Designing a minibinder against parvalbumin

The starting design is a 77-residue, three-helix minibinder with no reliably predicted position on its target, parvalbumin. All structures and binding effects here are computed, not measured.

Target sequence: MSLASILPAEAIGNAIRECQAPESFCHKKFFQLCGLTSKSPQDVKVIFSILDNDGSGFIEEEELKFFLQRFSPNARILTENETKKFLLAADEDNDGKIGAEGFSTNILLLEINFL

Starting binder sequence: NLPIIFYRILKWILRRARREGWSPREIYRALEILLDIMEDVVENAGSEEMSEEEREEMEDLIRIIRRILRRIRRNMQ

In silico complex, binder last:
Amino acid sequence: MSLASILPAEAIGNAIRECQAPESFCHKKFFQLCGLTSKSPQDVKVIFSILDNDGSGFIEEEELKFFLQRFSPNARILTENETKKFLLAADEDNDGKIGAEGFSTNILLLEINFL
Amino acid sequence: NLPIIFYRILKWILRRARREGWSPREIYRALEILLDIMEDVVENAGSEEMSEEEREEMEDLIRIIRRILRRIRRNMQ
């Protein structure tokens, strides 16, 4: 199953467009724009598995910088700062990588409007 | 399917909290109550009420809610 079968192509396009400039990426905004916050737990798990390119059960920092390219192959690489901020927000276990539970937690936290 | 039901309840609580402007403490309290109910359901459900697969999904969701509670507690300090 591909990302296009779960997330609307128009929503992906809008989300990529809003973060084309370096340092303009915010994972909370991106998840909202691409429609991740409206998806079922099963859809979130499928999306995580697509992002987890090597099937390890984790997304590591060196994979995370290519995050946008998983949604659009021609998208830019995240800056080091953007990548570290995203990892810090999603790395619940402080082990340098994002697990499926940390990913799901981050999406659910977008429902509440505080830091 | 119990895991899906509780996931929908969780989403409903979070969305209502956002819409009504609940404080972090109000959100924390509501999620504590949900978690307590979920743990009780898991503890008391037999195999006819909850399959092994559904039990694992409930435990996963319980862990996610605990992570959310931890994040909220940090924001109250």

Each trial edits the best design so far, and its edits carry forward only if predicted binding improves.

Problem: How does p.Arg15Asn + p.Arg67Lys + p.Arg70Thr, in the binder's first and third helices, fare against the starting design?

Solution: It is predicted to fare worse. Positive charge is lost, but neither design has a reliable pose to explain the result.

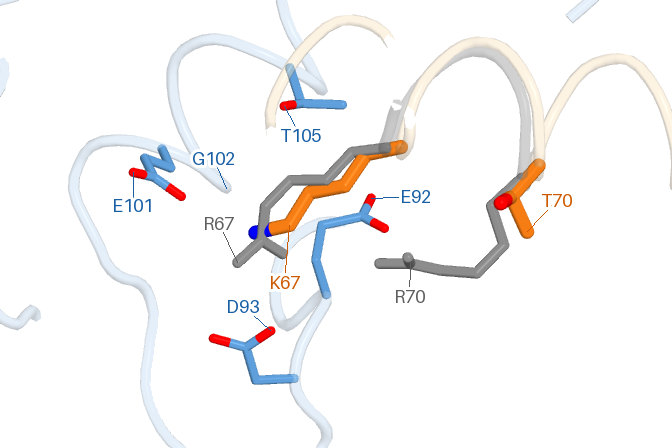
Edits p.Arg67Lys + p.Arg70Thr near target Glu92, Asp93 and Glu101, with old side chains gray, new ones orange and target residues blue. In every panel, a dashed line is a polar contact in that particular model; the discussion ignores those that don't recur across predictions.

Problem: If you try p.Leu10Trp in the first helix, what do you anticipate?

Solution: A predicted decline. Tryptophan is much bulkier, but with placement still uncertain, crowding is only a guess.

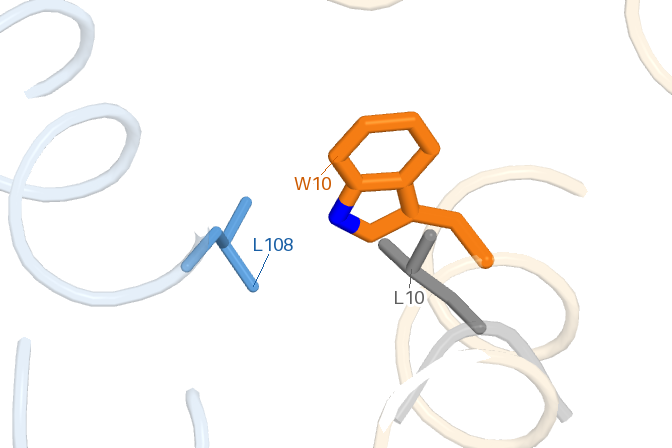
Edit p.Leu10Trp near target Leu108.

Problem: Suppose p.Arg63Glu reverses a charge in the third helix. What happens to binding?

Solution: It is expected to weaken. No clear pose emerges, though an acidic target may disfavor added negative charge.

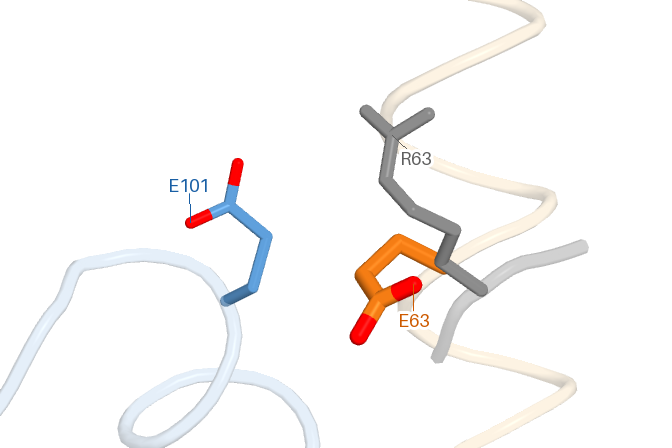
Edit p.Arg63Glu near target Glu101.

Problem: Should p.Asn75Gln, near the third helix's end, bind any differently from the best design so far?

Solution: No, it is predicted to bind about equally. The amide side chain lengthens, and the pose stays unresolved.

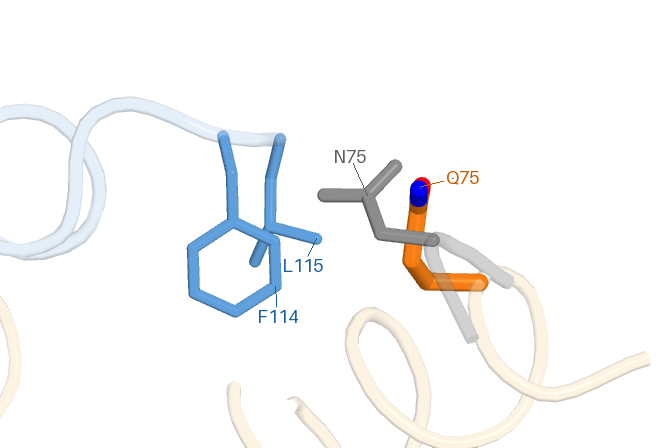
Edit p.Asn75Gln beside target Phe114 and Leu115.

Problem: Which direction does binding move with p.Arg67Trp in the third helix?

Solution: Downward, in the prediction. A large aromatic replaces a flexible cation, but no dependable contacts show why that matters.

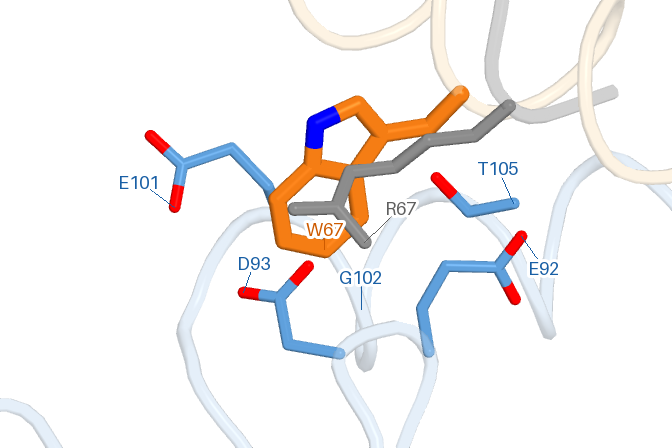
Edit p.Arg67Trp near target Glu92, Glu101 and Thr105.

Problem: How does p.Tyr7Phe + p.Lys11Tyr + p.Asp60Glu, spanning the first and third helices, fare?

Solution: It is predicted to fare worse. The pose remains uncertain, no single edit can be blamed, and the starting design stays.

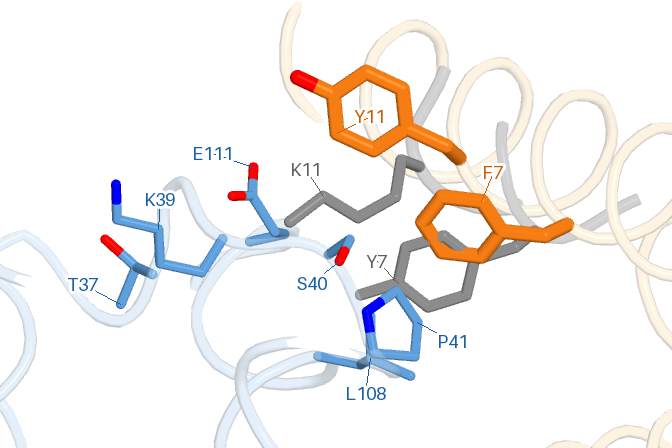
Edits p.Tyr7Phe + p.Lys11Tyr near target Thr37, Pro41 and Leu108.

Problem: What do you anticipate from p.Ile27Thr in the second helix?

Solution: A predicted improvement, which carries forward. The binder now takes a definite pose, with its Thr27 against target Phe114. The smaller side chain may leave room for that ring.

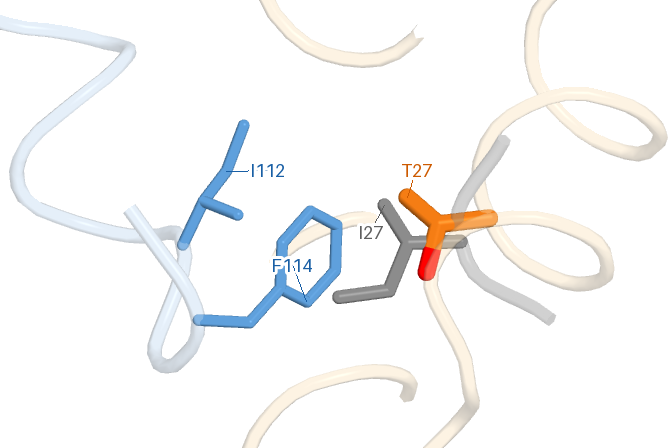
Edit p.Ile27Thr beside target Ile112 and Phe114.

Problem: Binder Arg63 forms a salt bridge with target Glu101, while binder Arg71 pairs with target Glu92 and touches Leu109 and Leu115. Suppose p.Arg63Lys + p.Arg71Ile is introduced. What happens?

Solution: Predicted binding weakens. Binder Lys63 keeps its bridge, and Ile71 keeps its neighbors but cannot pair charges. Elsewhere, binder Arg15 gains a bridge to target Glu111, and binder Asn75 loses a hydrogen bond to target Phe114. Losing the Glu92 bridge is a plausible cause.

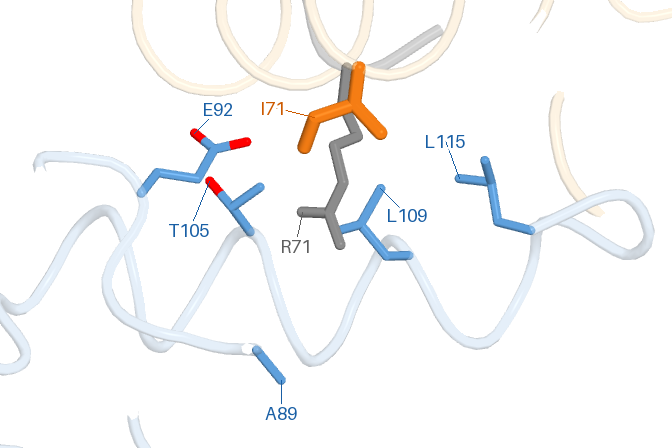
Edit p.Arg71Ile near target Glu92, Leu109 and Leu115.

Problem: Binder Leu14, in the first helix, rests against target Leu108, Glu111 and Ile112. Binder Asn75 touches target Leu115 and hydrogen-bonds to the Phe114 backbone. Should p.Leu14Ala + p.Asn75His bind any differently?

Solution: Yes, it is predicted to bind far worse, and the pose becomes uncertain. Alanine may leave a hydrophobic gap, although histidine could also contribute.

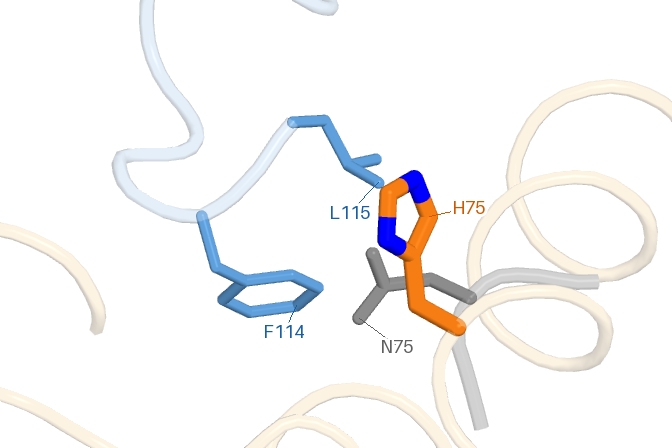
Edit p.Asn75His beside target Phe114 and Leu115.

Problem: Binder Tyr7 touches target Pro41 and Leu108 and hydrogen-bonds to the Lys39 backbone, while binder Asn75 still bonds to target Phe114. Which direction does binding move with p.Tyr7Phe + p.Asn75Ala?

Solution: Upward, as modelled, and both edits stay. Binder Phe7 still meets target Pro41 and Leu108, and binder Ala75 lies against target Phe114. Both hydrogen bonds disappear, suggesting that nonpolar packing suffices here.

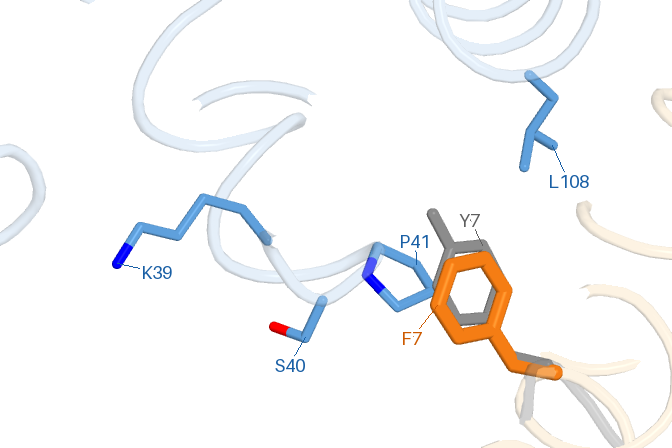
Edit p.Tyr7Phe near target Lys39, Pro41 and Leu108.

Problem: Binder Lys11 bonds to target Thr37's backbone and pairs with Glu111. Binder Asp60 pairs with target Lys45 but lies near the like-charged Glu101. How does p.Lys11Leu + p.Asp60Ser fare?

Solution: About equally in the prediction, so neither is kept. Binder Leu11 only grazes target Leu108 and Glu111. However, binder Ser60 hydrogen-bonds to target Glu101, binder Ile64 meets that same glutamate, and binder Arg15 takes over the Glu111 bridge. Gains may offset losses.

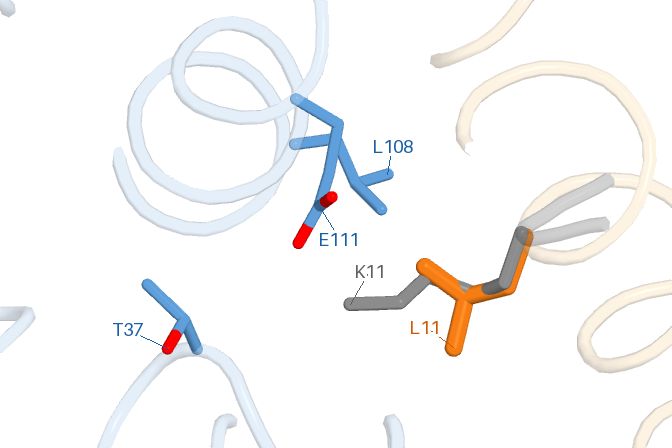
Edit p.Lys11Leu near target Thr37, Leu108 and Glu111.

Problem: Binder Ile4, early in the first helix, makes no lasting target contact. If you try p.Ile4Met, what do you anticipate?

Solution: A computed improvement, which is kept. Binder Met4 reaches target Ser40, probably because methionine is longer and more flexible.

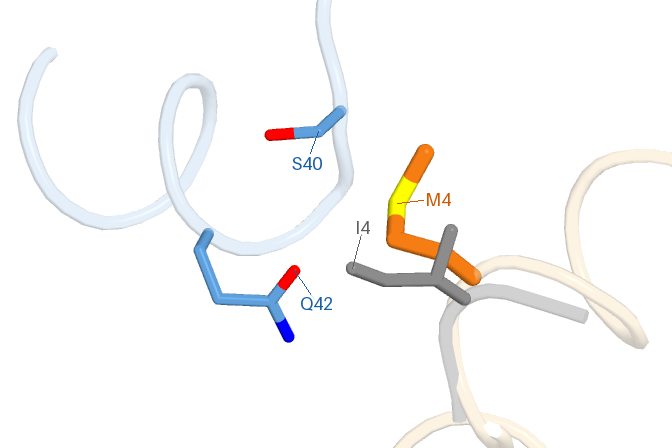
Edit p.Ile4Met near target Ser40 and Gln42.

Problem: Binder Lys11 holds target Thr37 and Glu111, binder Arg18 touches target Asn113, and binder Ser23, in a loop, brushes target Phe114. Suppose p.Lys11Gln + p.Arg18Ala + p.Ser23Glu is introduced. What happens?

Solution: Binding is expected to weaken. Binder Gln11 only skims target Thr37 and Leu108, binder Ala18 hydrogen-bonds through its backbone to target Asn113, and binder Glu23 still brushes target Phe114. The Glu111 bridge goes unreplaced this time, which may contribute.

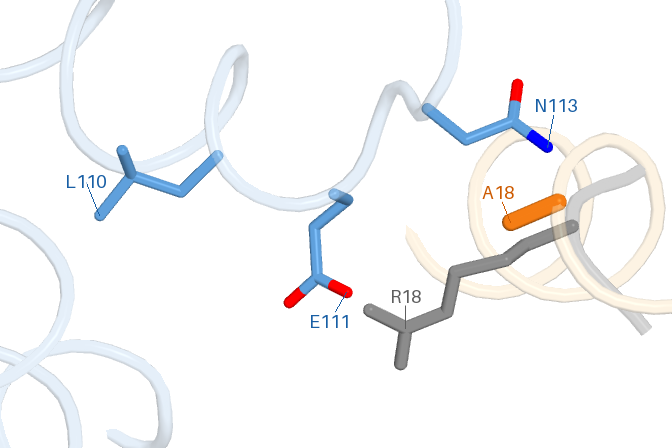
Edit p.Arg18Ala near target Leu110, Glu111 and Asn113.

Problem: Binder Arg16 and Glu59, in the first and third helices, lack consistent target contacts. Should p.Arg16Leu + p.Glu59Arg bind any differently?

Solution: No, predicted binding is about the same, probably because neither replacement engages the target.

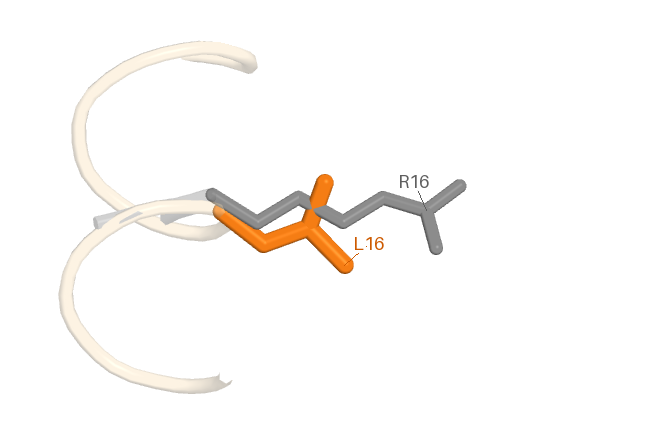
Edit p.Arg16Leu, with no target residue close enough to draw.

Problem: Binder Arg8, in the first helix, has no regular target partner. Binder Asp60 pairs with target Lys45 near Glu101, and binder Arg67 bridges to target Asp93 and Glu101. Which direction does binding move with p.Arg8Tyr + p.Asp60Ser + p.Arg67Met?

Solution: Upward, by prediction, and all three carry forward. Binder Tyr8 remains unengaged, Ser60 hydrogen-bonds to target Glu101, and binder Met67 lies across target Glu92, Glu101 and Thr105. Elsewhere, binder Met4 shifts from target Ser40 to Pro41, binder Lys11 meets target Leu108, and binder Arg15 bonds to target Thr37's backbone. Added packing and reduced repulsion may outweigh the lost salt bridges, but no edit earns the credit alone.

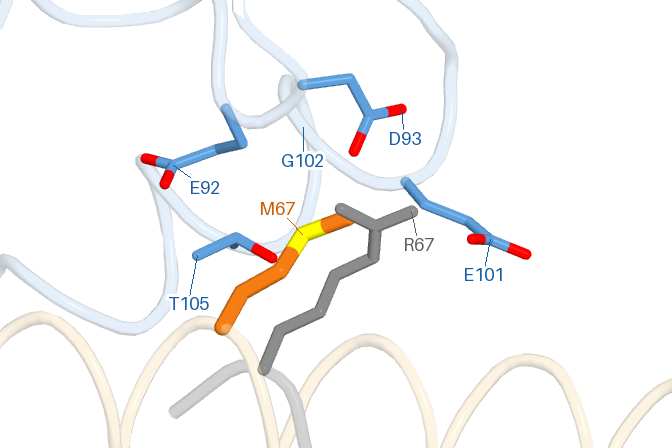
Edit p.Arg67Met near target Glu92, Glu101 and Thr105.

Problem: Binder Ile5, in the first helix, has no persistent target contact. How does p.Ile5Arg fare against the best design so far?

Solution: About equally, as computed. Arginine finds no partner either, which likely explains the result.

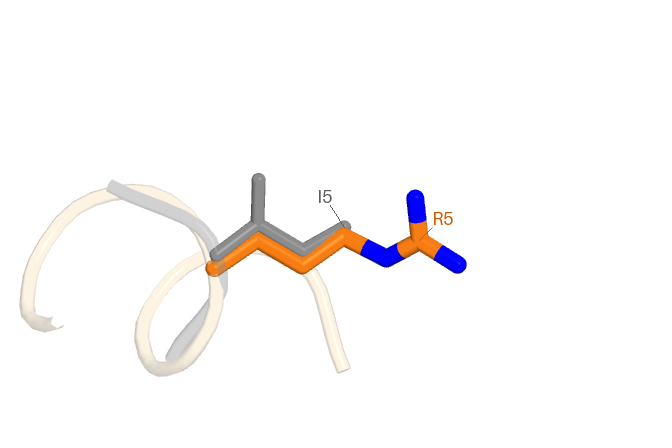
Edit p.Ile5Arg, with no target residue near enough to show.

Problem: Binder Ser60 and Arg63 both engage target Glu101, while binder Arg70 grazes target Glu92. What do you anticipate from p.Ser60Arg + p.Arg63Gln + p.Arg70Tyr?

Solution: A large predicted decline, with no reliable pose left. Glutamine cannot keep the salt bridge, and arginine may crowd the space serine occupies, but these effects cannot be separated.

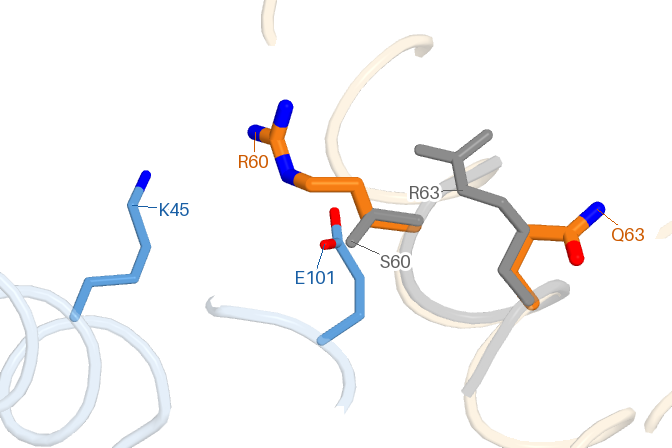
Edits p.Ser60Arg + p.Arg63Gln near target Lys45 and Glu101.

Problem: Binder Val42, in the second helix, has no stable target contact. Suppose p.Val42Leu is introduced. What happens?

Solution: Little change is predicted, presumably because leucine also stays out of the interface.

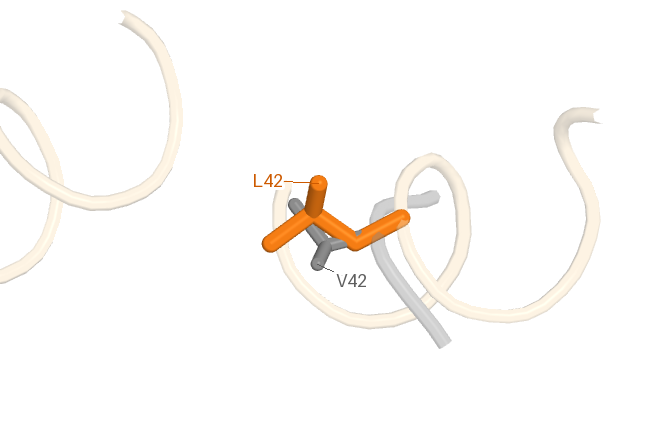
Edit p.Val42Leu, with no target residue within drawing range.

The best design overall carries p.Ile4Met + p.Tyr7Phe + p.Arg8Tyr + p.Ile27Thr + p.Asp60Ser + p.Arg67Met + p.Asn75Ala. It has a confidently modelled interface and is predicted to bind far better than the start.

Final binder sequence: NLPMIFFYILKWILRRARREGWSPRETYRALEILLDIMEDVVENAGSEEMSEEEREEMESLIRIIRMILRRIRRAMQ

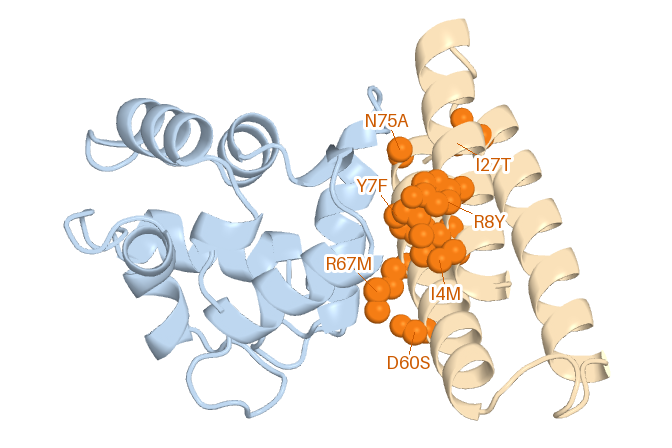
The final complex, with the target pale blue, the binder pale orange and side chains that differ from the start as orange spheres.

The predictions favor a nonpolar center against the target's C-terminal stretch. Binder Phe7, Leu14, Ile68 and Ile72 together cover target Leu108, Leu109 and Ile112, while binder Met4 and Phe7 reach target Pro41. Target Phe114 lies against binder Pro24, Thr27, Ile72 and Ala75, with small side chains apparently preferred at positions 27 and 75.

Around that center, they favor complementary charges: binder Arg15 with target Glu111, binder Glu57 with target Lys45, binder Arg63 with target Glu101, and binder Arg71 with target Glu92. Binder Lys11 and Arg18 add hydrogen bonds to the target backbone. Not every position facing an acid needs a charge, since a small polar serine at binder position 60 and a flexible methionine at 67 both fit beside target Glu101.

The predictions disfavor tryptophan at binder positions 10 and 67 and glutamate at 63, at least in the starting design. Combined edits suggest, less certainly, avoiding a much smaller residue at 14, a bulky one at 60, or loss of positive charge at 63 and 71. Edits confined to positions outside the interface, such as 5, 16, 42 and 59, offer little predicted gain.